# Nanobody recognition of a phosphate ABC transporter substrate-binding protein

The target was a phosphate ABC transporter substrate-binding protein from Undibacterium.

Target sequence: MKALCHLILCLGFWGCCHAAQADLVVIANPQSGIEKLSKDEVINLYMGRNRKLASGMNAMPLDMTAANTEKAKFYALLVNKNLPEINSYWARLMFSGQGSPPMQVESADEVMDIVSSNKAAIGYIERKKLDKRVRMIYDPTQ

Starting nanobody, numbered sequentially rather than by an antibody scheme: EVQLVESGGGVVQPGGSLRLSCVASRIGYILSYTAWYRQTPGNQRDWLATIQRSGSTLYADSVKGRFTVSRDNAKNTVYLQMNSLRPEDTALYYCRDNSDDYWGQGTLVTVSS

The two are predicted to dock like this:
């Protein structure tokens, strides 16, 4: 392992390491009582299969608008679906009265503001935008 | 460049109410996606509430149930109705236009007997 990493550095293999780093993580309020969620738990919250956090609070999953490139990447990583498929899923549930999609916000700064101030909120952001106001609770690269 | 202008701050007793207003300095600039923040000395700004283009509202835990954000489109004005005020609500209150990231200079609210 260590010897392989040194060889990769010497041969300029760092470009591949850049591609291996996760762009997106799922975050929650540090006072939410959530330490970690499994992939299935994140899926259940974002796809409306579970409306409550383990604490009993009504979950507020935050989504991005479709213009945000992180949204497409998030759903591809989470459920292996493109945005038209996600839109069709919600259209069916809304039409039948079975649920509503997550509330959309326009920027990572909004996600950070809301999650840091609301214990029921969860969101996704680029890893590089993490700071101590929030806690990472799911990393799709692991 | 657009400036937002907050008004309605003042001194009130605990349990009192205030209504803050936010307008844009430029005639014709529509406030459609607006948030309220507050800041105490030595601390970062805290997000309080947002009213989205759709009219949907979001609140921080610290103010939910006591504060109400609203928008009057005819007057192009966003409001923050603050009820059941507490001494810890003492702060400089800002509105922010989330569409283009414009801010105001703030209006001071002091809750003190």
């Amino acid at each position: 392992m260590k010897a392989l990493c040194h060889l990769i550095l010497c041969l300029g293999f760092w470009g591949c390491c850049h591609a291996a780093q996760a762009d997106l993580v799922v975050i929650a309020n540090p006072q939410s009582g959530i330490e970690k969620l499994s992939k299935d738990e994140v899926i259940n919250l974002y796809m409306g299969r579970n409306r409550k956090l383990a604490s009993g609070m009504n979950a507020m999953p935050l989504d991005m608008t479709a213009a945000n490139t992180e949204k497409a990447k998030f759903y591809a990583l989470l459920v292996n679906k493109n945005l038209p498929e996600i839109n069709s899923y919600w259209a069916r549930l809304m039409f039948s009265g079975q649920g509503s999609p997550p509330m959309q916000v326009e920027s990572a700064d909004e996600v950070m503001d809301i999650v840091s101030s609301n214990k029921a909120a969860i969101g996704y952001i680029e890893r590089k935008k993490l700071d101590k106001r929030v806690r990472m609770i799911y990393d799709p690269t692991q | 460049e657009v400036q937002l202008v907050e008004s309605g701050g003042g001194v009130v007793q605990p349990g009192g109410s205030l209504r803050l207003s936010c307008v844009a300095s430029r005639i014709g600039y529509i406030l459609s996606y607006t948030a309220w923040y507050r800041q105490t000395p030595g601390n970062q700004r805290d997000w309080l509430a947002t009213i989205q283009r759709s009219g949907s509202t979001l609140y921080a835990d610290s103010v939910k149930g006591r504060f109400t954000v609203s928008r009057d489109n005819a007057k192009n004005t966003v409001y923050l109705q603050m009820n059941s005020l507490r001494p810890e609500d003492t702060a400089l209150y800002y509105c922010r236009d989330n569409s283009d990231d414009y801010w105001g200079q703030g209006t001071l609210v002091t809750v003190s007997s």

All structures and binding outcomes described here were computed, and none was measured experimentally.

1. Y33K replaced a tyrosine in the binder's CDR1 that lay against target E106 and E110 and hydrogen-bonded to the latter. Relative to the starting design, the first baseline, the edit made the predicted interaction much weaker. K33 still touched target E106 and formed a salt bridge with E110, but binder R53 lost its bridge to E106. The new charge pair apparently could not repay the losses, and Y33 stayed.

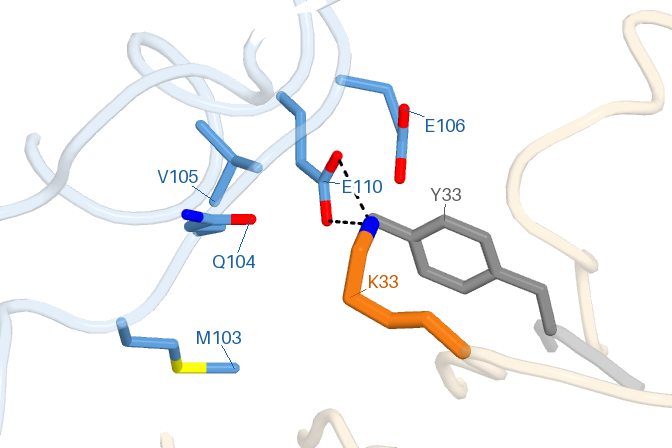
Y33K beside target E106 and E110, with the old side chain gray, the new one orange and target residues blue. Throughout, dashed lines are the polar contacts of just the one model drawn; a bond that most other predictions lack is treated as absent in the text.

2. R53K changed the CDR2 arginine that formed a salt bridge with target E106. After the edit, the binder was predicted to bind far more loosely, and it could not be placed reliably on the target. Positive charge alone seemed insufficient, perhaps because lysine lacks the reach and broad hydrogen-bonding head of arginine. The edit was dropped.

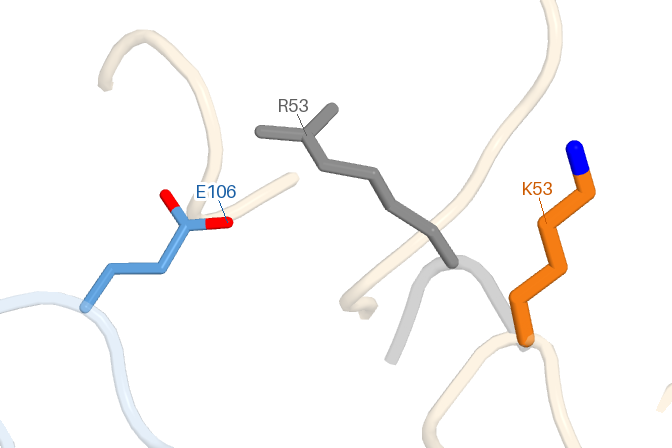
R53K shown with target E106.

3. R53E reversed the charge of the same partner of target E106. Modelled binding moved sharply downward from the baseline. E53 found no lasting contact, plausibly because the acidic surface repelled it, and arginine was retained.

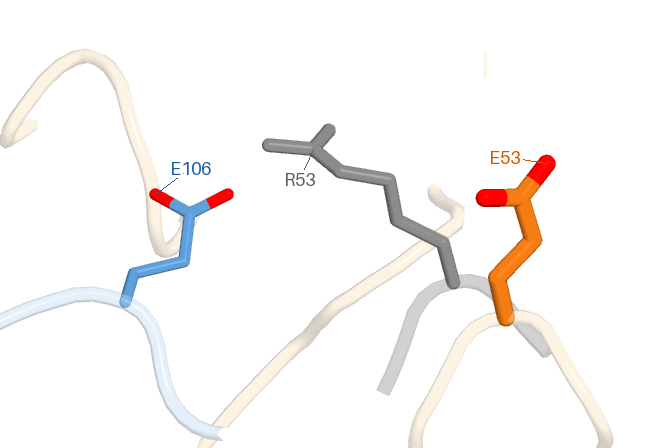
R53E shown with target E106.

4. R96G removed a CDR3 side chain that only grazed target D113. The change greatly decreased the binder's predicted affinity and was discarded. No dependable binding arrangement emerged. So light a contact did not explain the loss, although arginine may have supplied favorable charge or supported the loop.

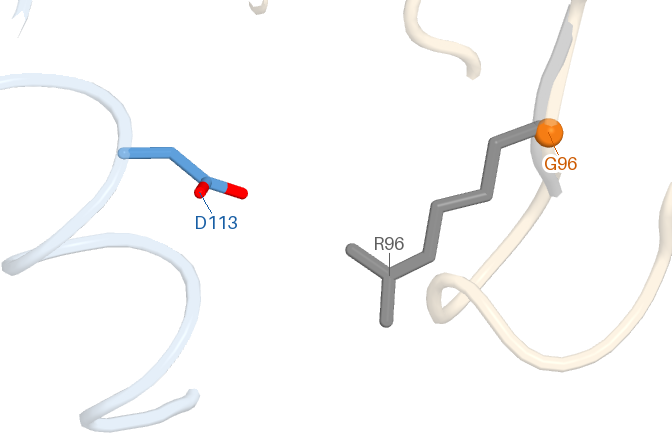
R96G near target D113, with the variant laid onto the earlier design's pose.

5. Y33F took the hydroxyl from the tyrosine that touched target E106 and hydrogen-bonded to E110. The computed verdict was a severe impairment. The variant's position on the target became uncertain, which suggested that the hydroxyl mattered and that a bare ring suited these glutamates poorly. The baseline stood.

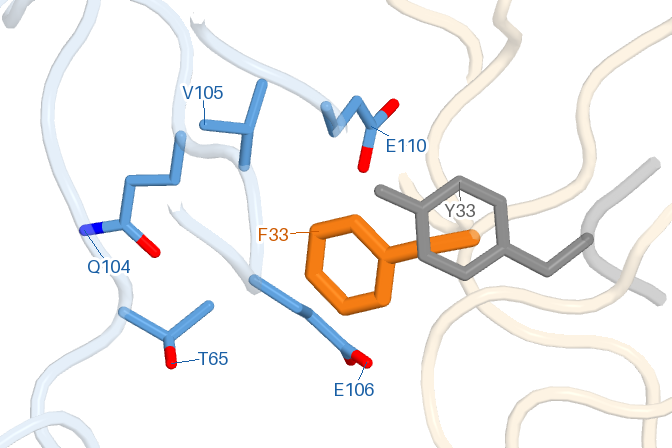
Y33F among target T65, V105, E106 and E110.

6. Q52F replaced a CDR2 glutamine that rested on target M103 and hydrogen-bonded to the backbone of Q104. The resulting complex was predicted to be much looser than the baseline, and its geometry was unresolved. Phenylalanine could not make that hydrogen bond and may also have crowded the target strand. It was not kept.

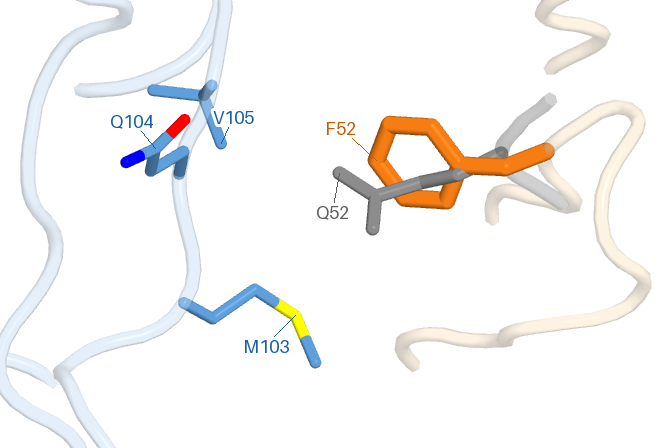
Q52F near target M103, Q104 and V105, with the variant laid onto the earlier design's pose.

7. Q52N/S56Q/L58I altered three CDR2 residues around target M103. Binder Q52 and L58 lay against that methionine, S56 brushed it, and Q52 also bonded to the target Q104 backbone. Together the edits made the predicted interaction stronger, and the variant became the baseline. N52 preserved the glutamine's contacts, Q56 settled onto target M103, and I58 reached target M60, M103 and I114. Binder Y33 left target E110 and gained V105, while binder T50 took up a hydrogen bond to E110. Fuller coverage of the hydrophobic patch was a likely cause, but no single edit could be credited.

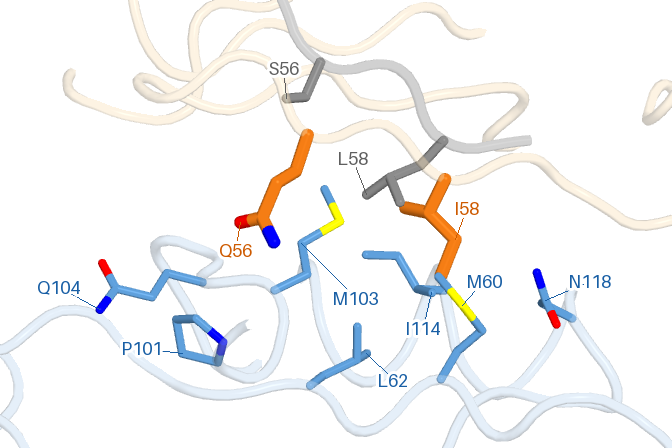
L58I and S56Q with target M60, P101, M103 and I114.

8. S99Y enlarged a CDR3 serine at the fringe of target E106. Afterward, the binder was expected to bind much more loosely. Y99 pressed against target E106, and binder Y33 regained its hydrogen bond to target E110 as binder T50 lost its own. The bulky ring may have forced an unfavorable rearrangement, though the contacts alone did not account for so large a loss. S99 remained.

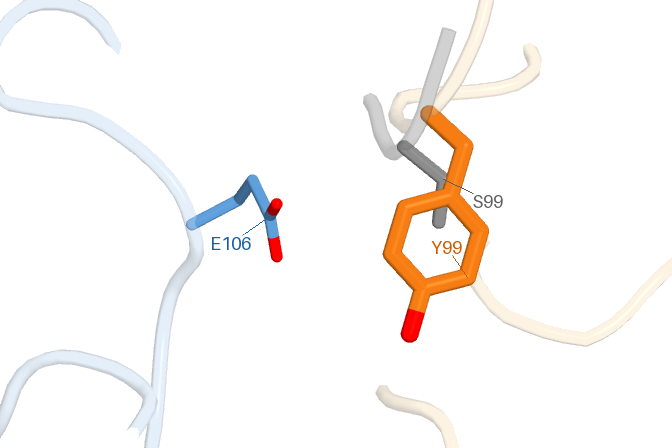
S99Y shown with target E106.

9. Y33W put a larger ring in place of the tyrosine, which now lay against target T65, V105 and E106. Predicted binding moved downward from the baseline, and the edit was set aside. W33 touched the same residues, so the contacts offered no explanation. Added bulk or the missing hydroxyl may have been responsible.

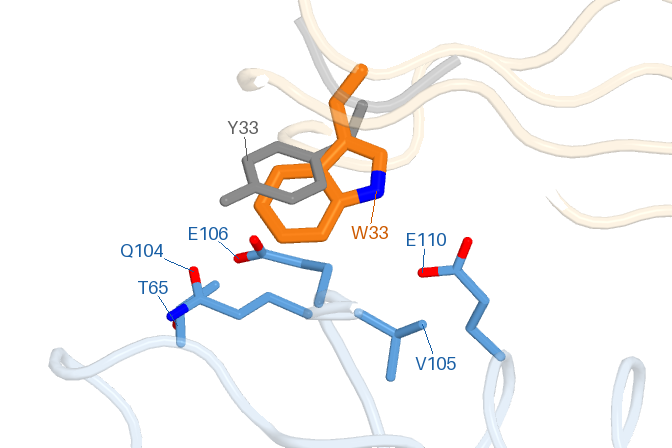
Y33W among target T65, V105, E106 and E110.

10. Q56W replaced the CDR2 glutamine resting on target M103. The change sharply decreased the binder's computed affinity. W56 still met the methionine, and binder S99 gained contact with target E106. However, binder N52 lost both target M103 and the Q104 backbone, and binder T50 lost its bond to target E110. The large ring probably displaced its neighbors, and Q56 was kept.

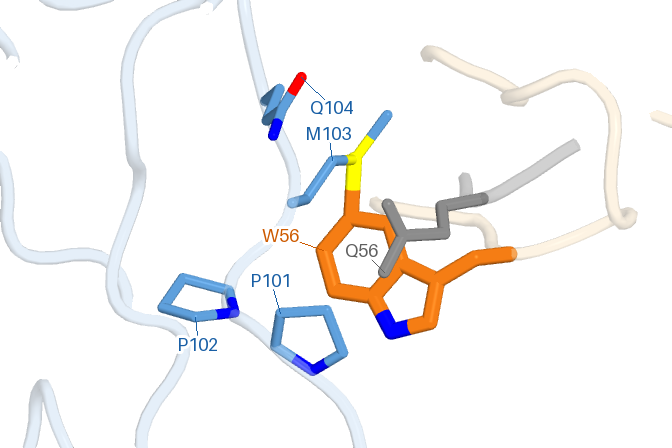
Q56W beside target P101, P102, M103 and Q104.

11. I30T/I58L/N98T spanned all three binder CDRs. I30 had no persistent contact, I58 covered target M60, M103 and I114, and N98 touched target E106 and hydrogen-bonded to E110. The prediction was a probable wash, and the baseline was unchanged. T30 stayed out of the interface, L58 covered the same patch, and T98 lay against target E110 and kept the hydrogen bond. Binder R96 gained a salt bridge with target D109. The edits may each have been tolerated, or their effects may have cancelled.

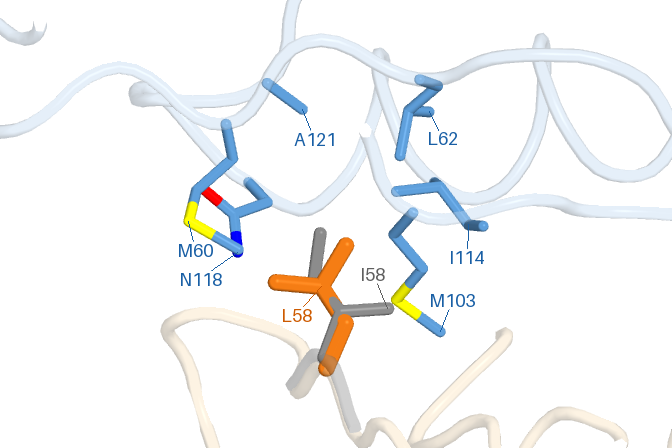
I58L with target M60, M103 and I114.

12. R96A shortened the CDR3 arginine that lightly touched target D113. The complex bearing it was predicted to be far looser than the baseline, with no trustworthy placement of the binder. Since alanine fared as glycine had, loss of the arginine side chain seemed a better explanation than added backbone flexibility. R96 stayed.

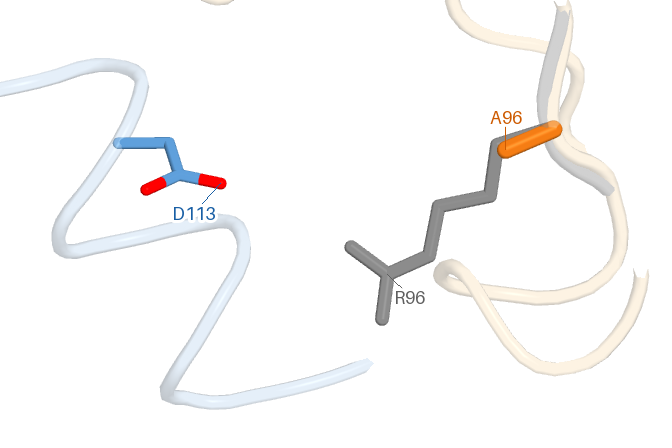
R96A near target D113, with the variant laid onto the earlier design's pose.

13. Y33T exchanged the ring lying against target T65, V105 and E106 for a small, branched side chain. Relative to the baseline, it made the modelled interaction stronger, and it was carried forward. T33 touched target E106 and hydrogen-bonded to it. Binder Q56 gained a bond to the target P101 backbone, and binder N98 settled against target E110, although binder T50 lost its bond there. Taken with the lysine, phenylalanine and tryptophan variants, this suggested that the position favored a hydroxyl and did not need a ring.

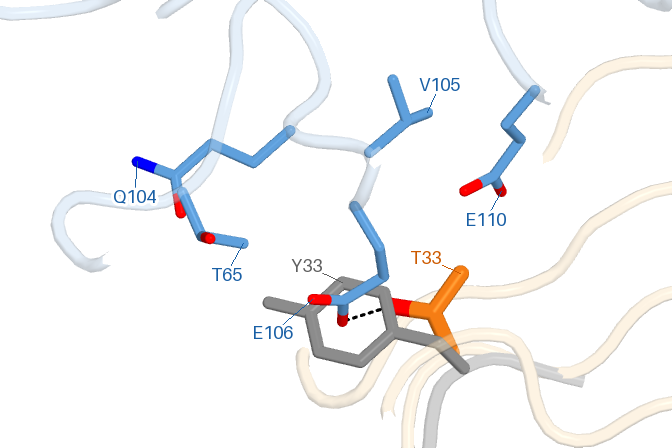
Y33T among target T65, V105, E106 and E110.

14. I58Q placed an amide where isoleucine contacted target M60, M103, I114 and N118. After the edit, the binder was predicted to hold much more loosely. It shifted on the target, with Q58 keeping only the methionines. Binder N98 lost its hold on target E110, while binder R96 gained a salt bridge with target D113. A polar group was probably a poor match for this largely hydrophobic patch, and I58 was retained.

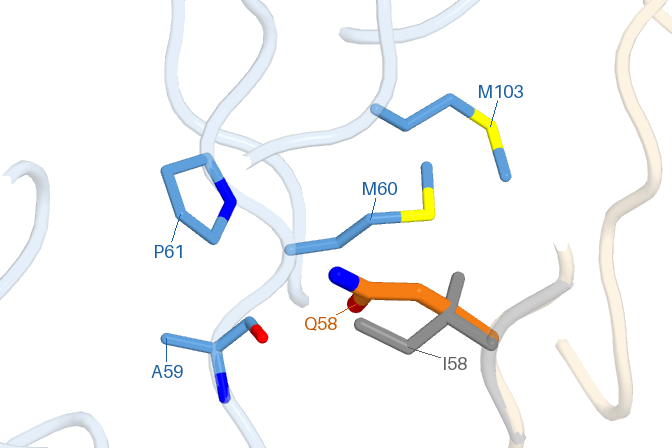
I58Q near target M60 and M103, with the old binder laid onto the new pose.

15. N98T, this time alone, replaced the CDR3 asparagine that touched target E106 and E110 and hydrogen-bonded to the latter. Computed binding moved upward from the baseline, and the edit was adopted. T98 kept both interactions with target E110, while binder S99 took over the contact with E106. The compact threonine may have let the loop sit better. The difference from step 11 could have reflected either the accompanying edits there or the presence of T33 here.

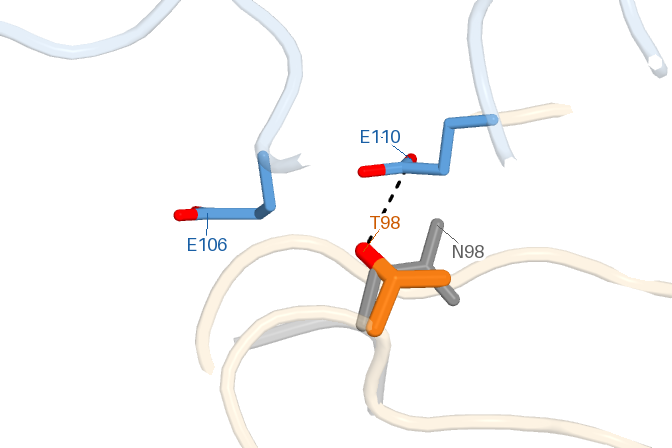
N98T beside target E106 and E110.

The best design overall carried Y33T/Q52N/S56Q/L58I/N98T. It was predicted to bind far better than the starting nanobody, and its interface was modelled with confidence.

Final sequence: EVQLVESGGGVVQPGGSLRLSCVASRIGYILSTTAWYRQTPGNQRDWLATINRSGQTIYADSVKGRFTVSRDNAKNTVYLQMNSLRPEDTALYYCRDTSDDYWGQGTLVTVSS

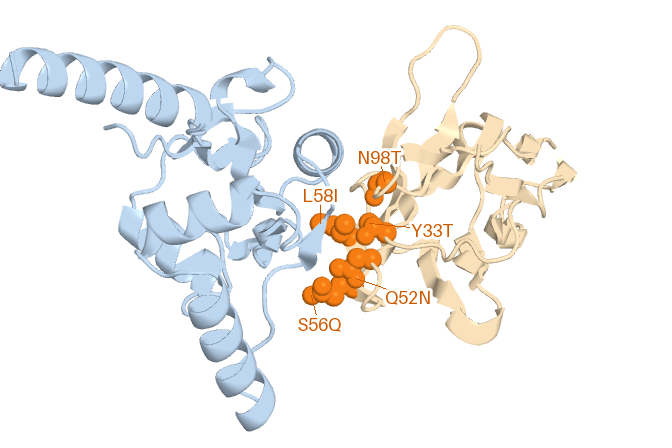
The whole final complex, with the target pale blue, the binder pale orange and side chains that differ from the start as orange spheres.

The predictions favored a binder that met two kinds of target surface. The hydrophobic patch of target M60, M103 and I114 suited an aliphatic residue at binder position 58. Beside it, the amides of binder N52 and Q56 lay on target M103 while bonding to the backbone of Q104 and P101, respectively. The acidic surface suited small hydroxyl side chains, with binder T33 on target E106 and binder T98 on target E110. It also favored binder R96, which finally bridged target D109 and D113. Arginine was preferred at binder position 53 too, although its initial salt bridge was not among the final contacts.

Binder Y37 and W47 met the target helix around D113, while binder Y59 and D61 bonded to target S117 through K119. These residues were never edited, so their preferences remained untested. The predictions disfavored replacing either arginine, putting glutamine at binder position 58, using lysine or a ring without a hydroxyl at 33, and adding large aromatic side chains at 52, 56 or 99.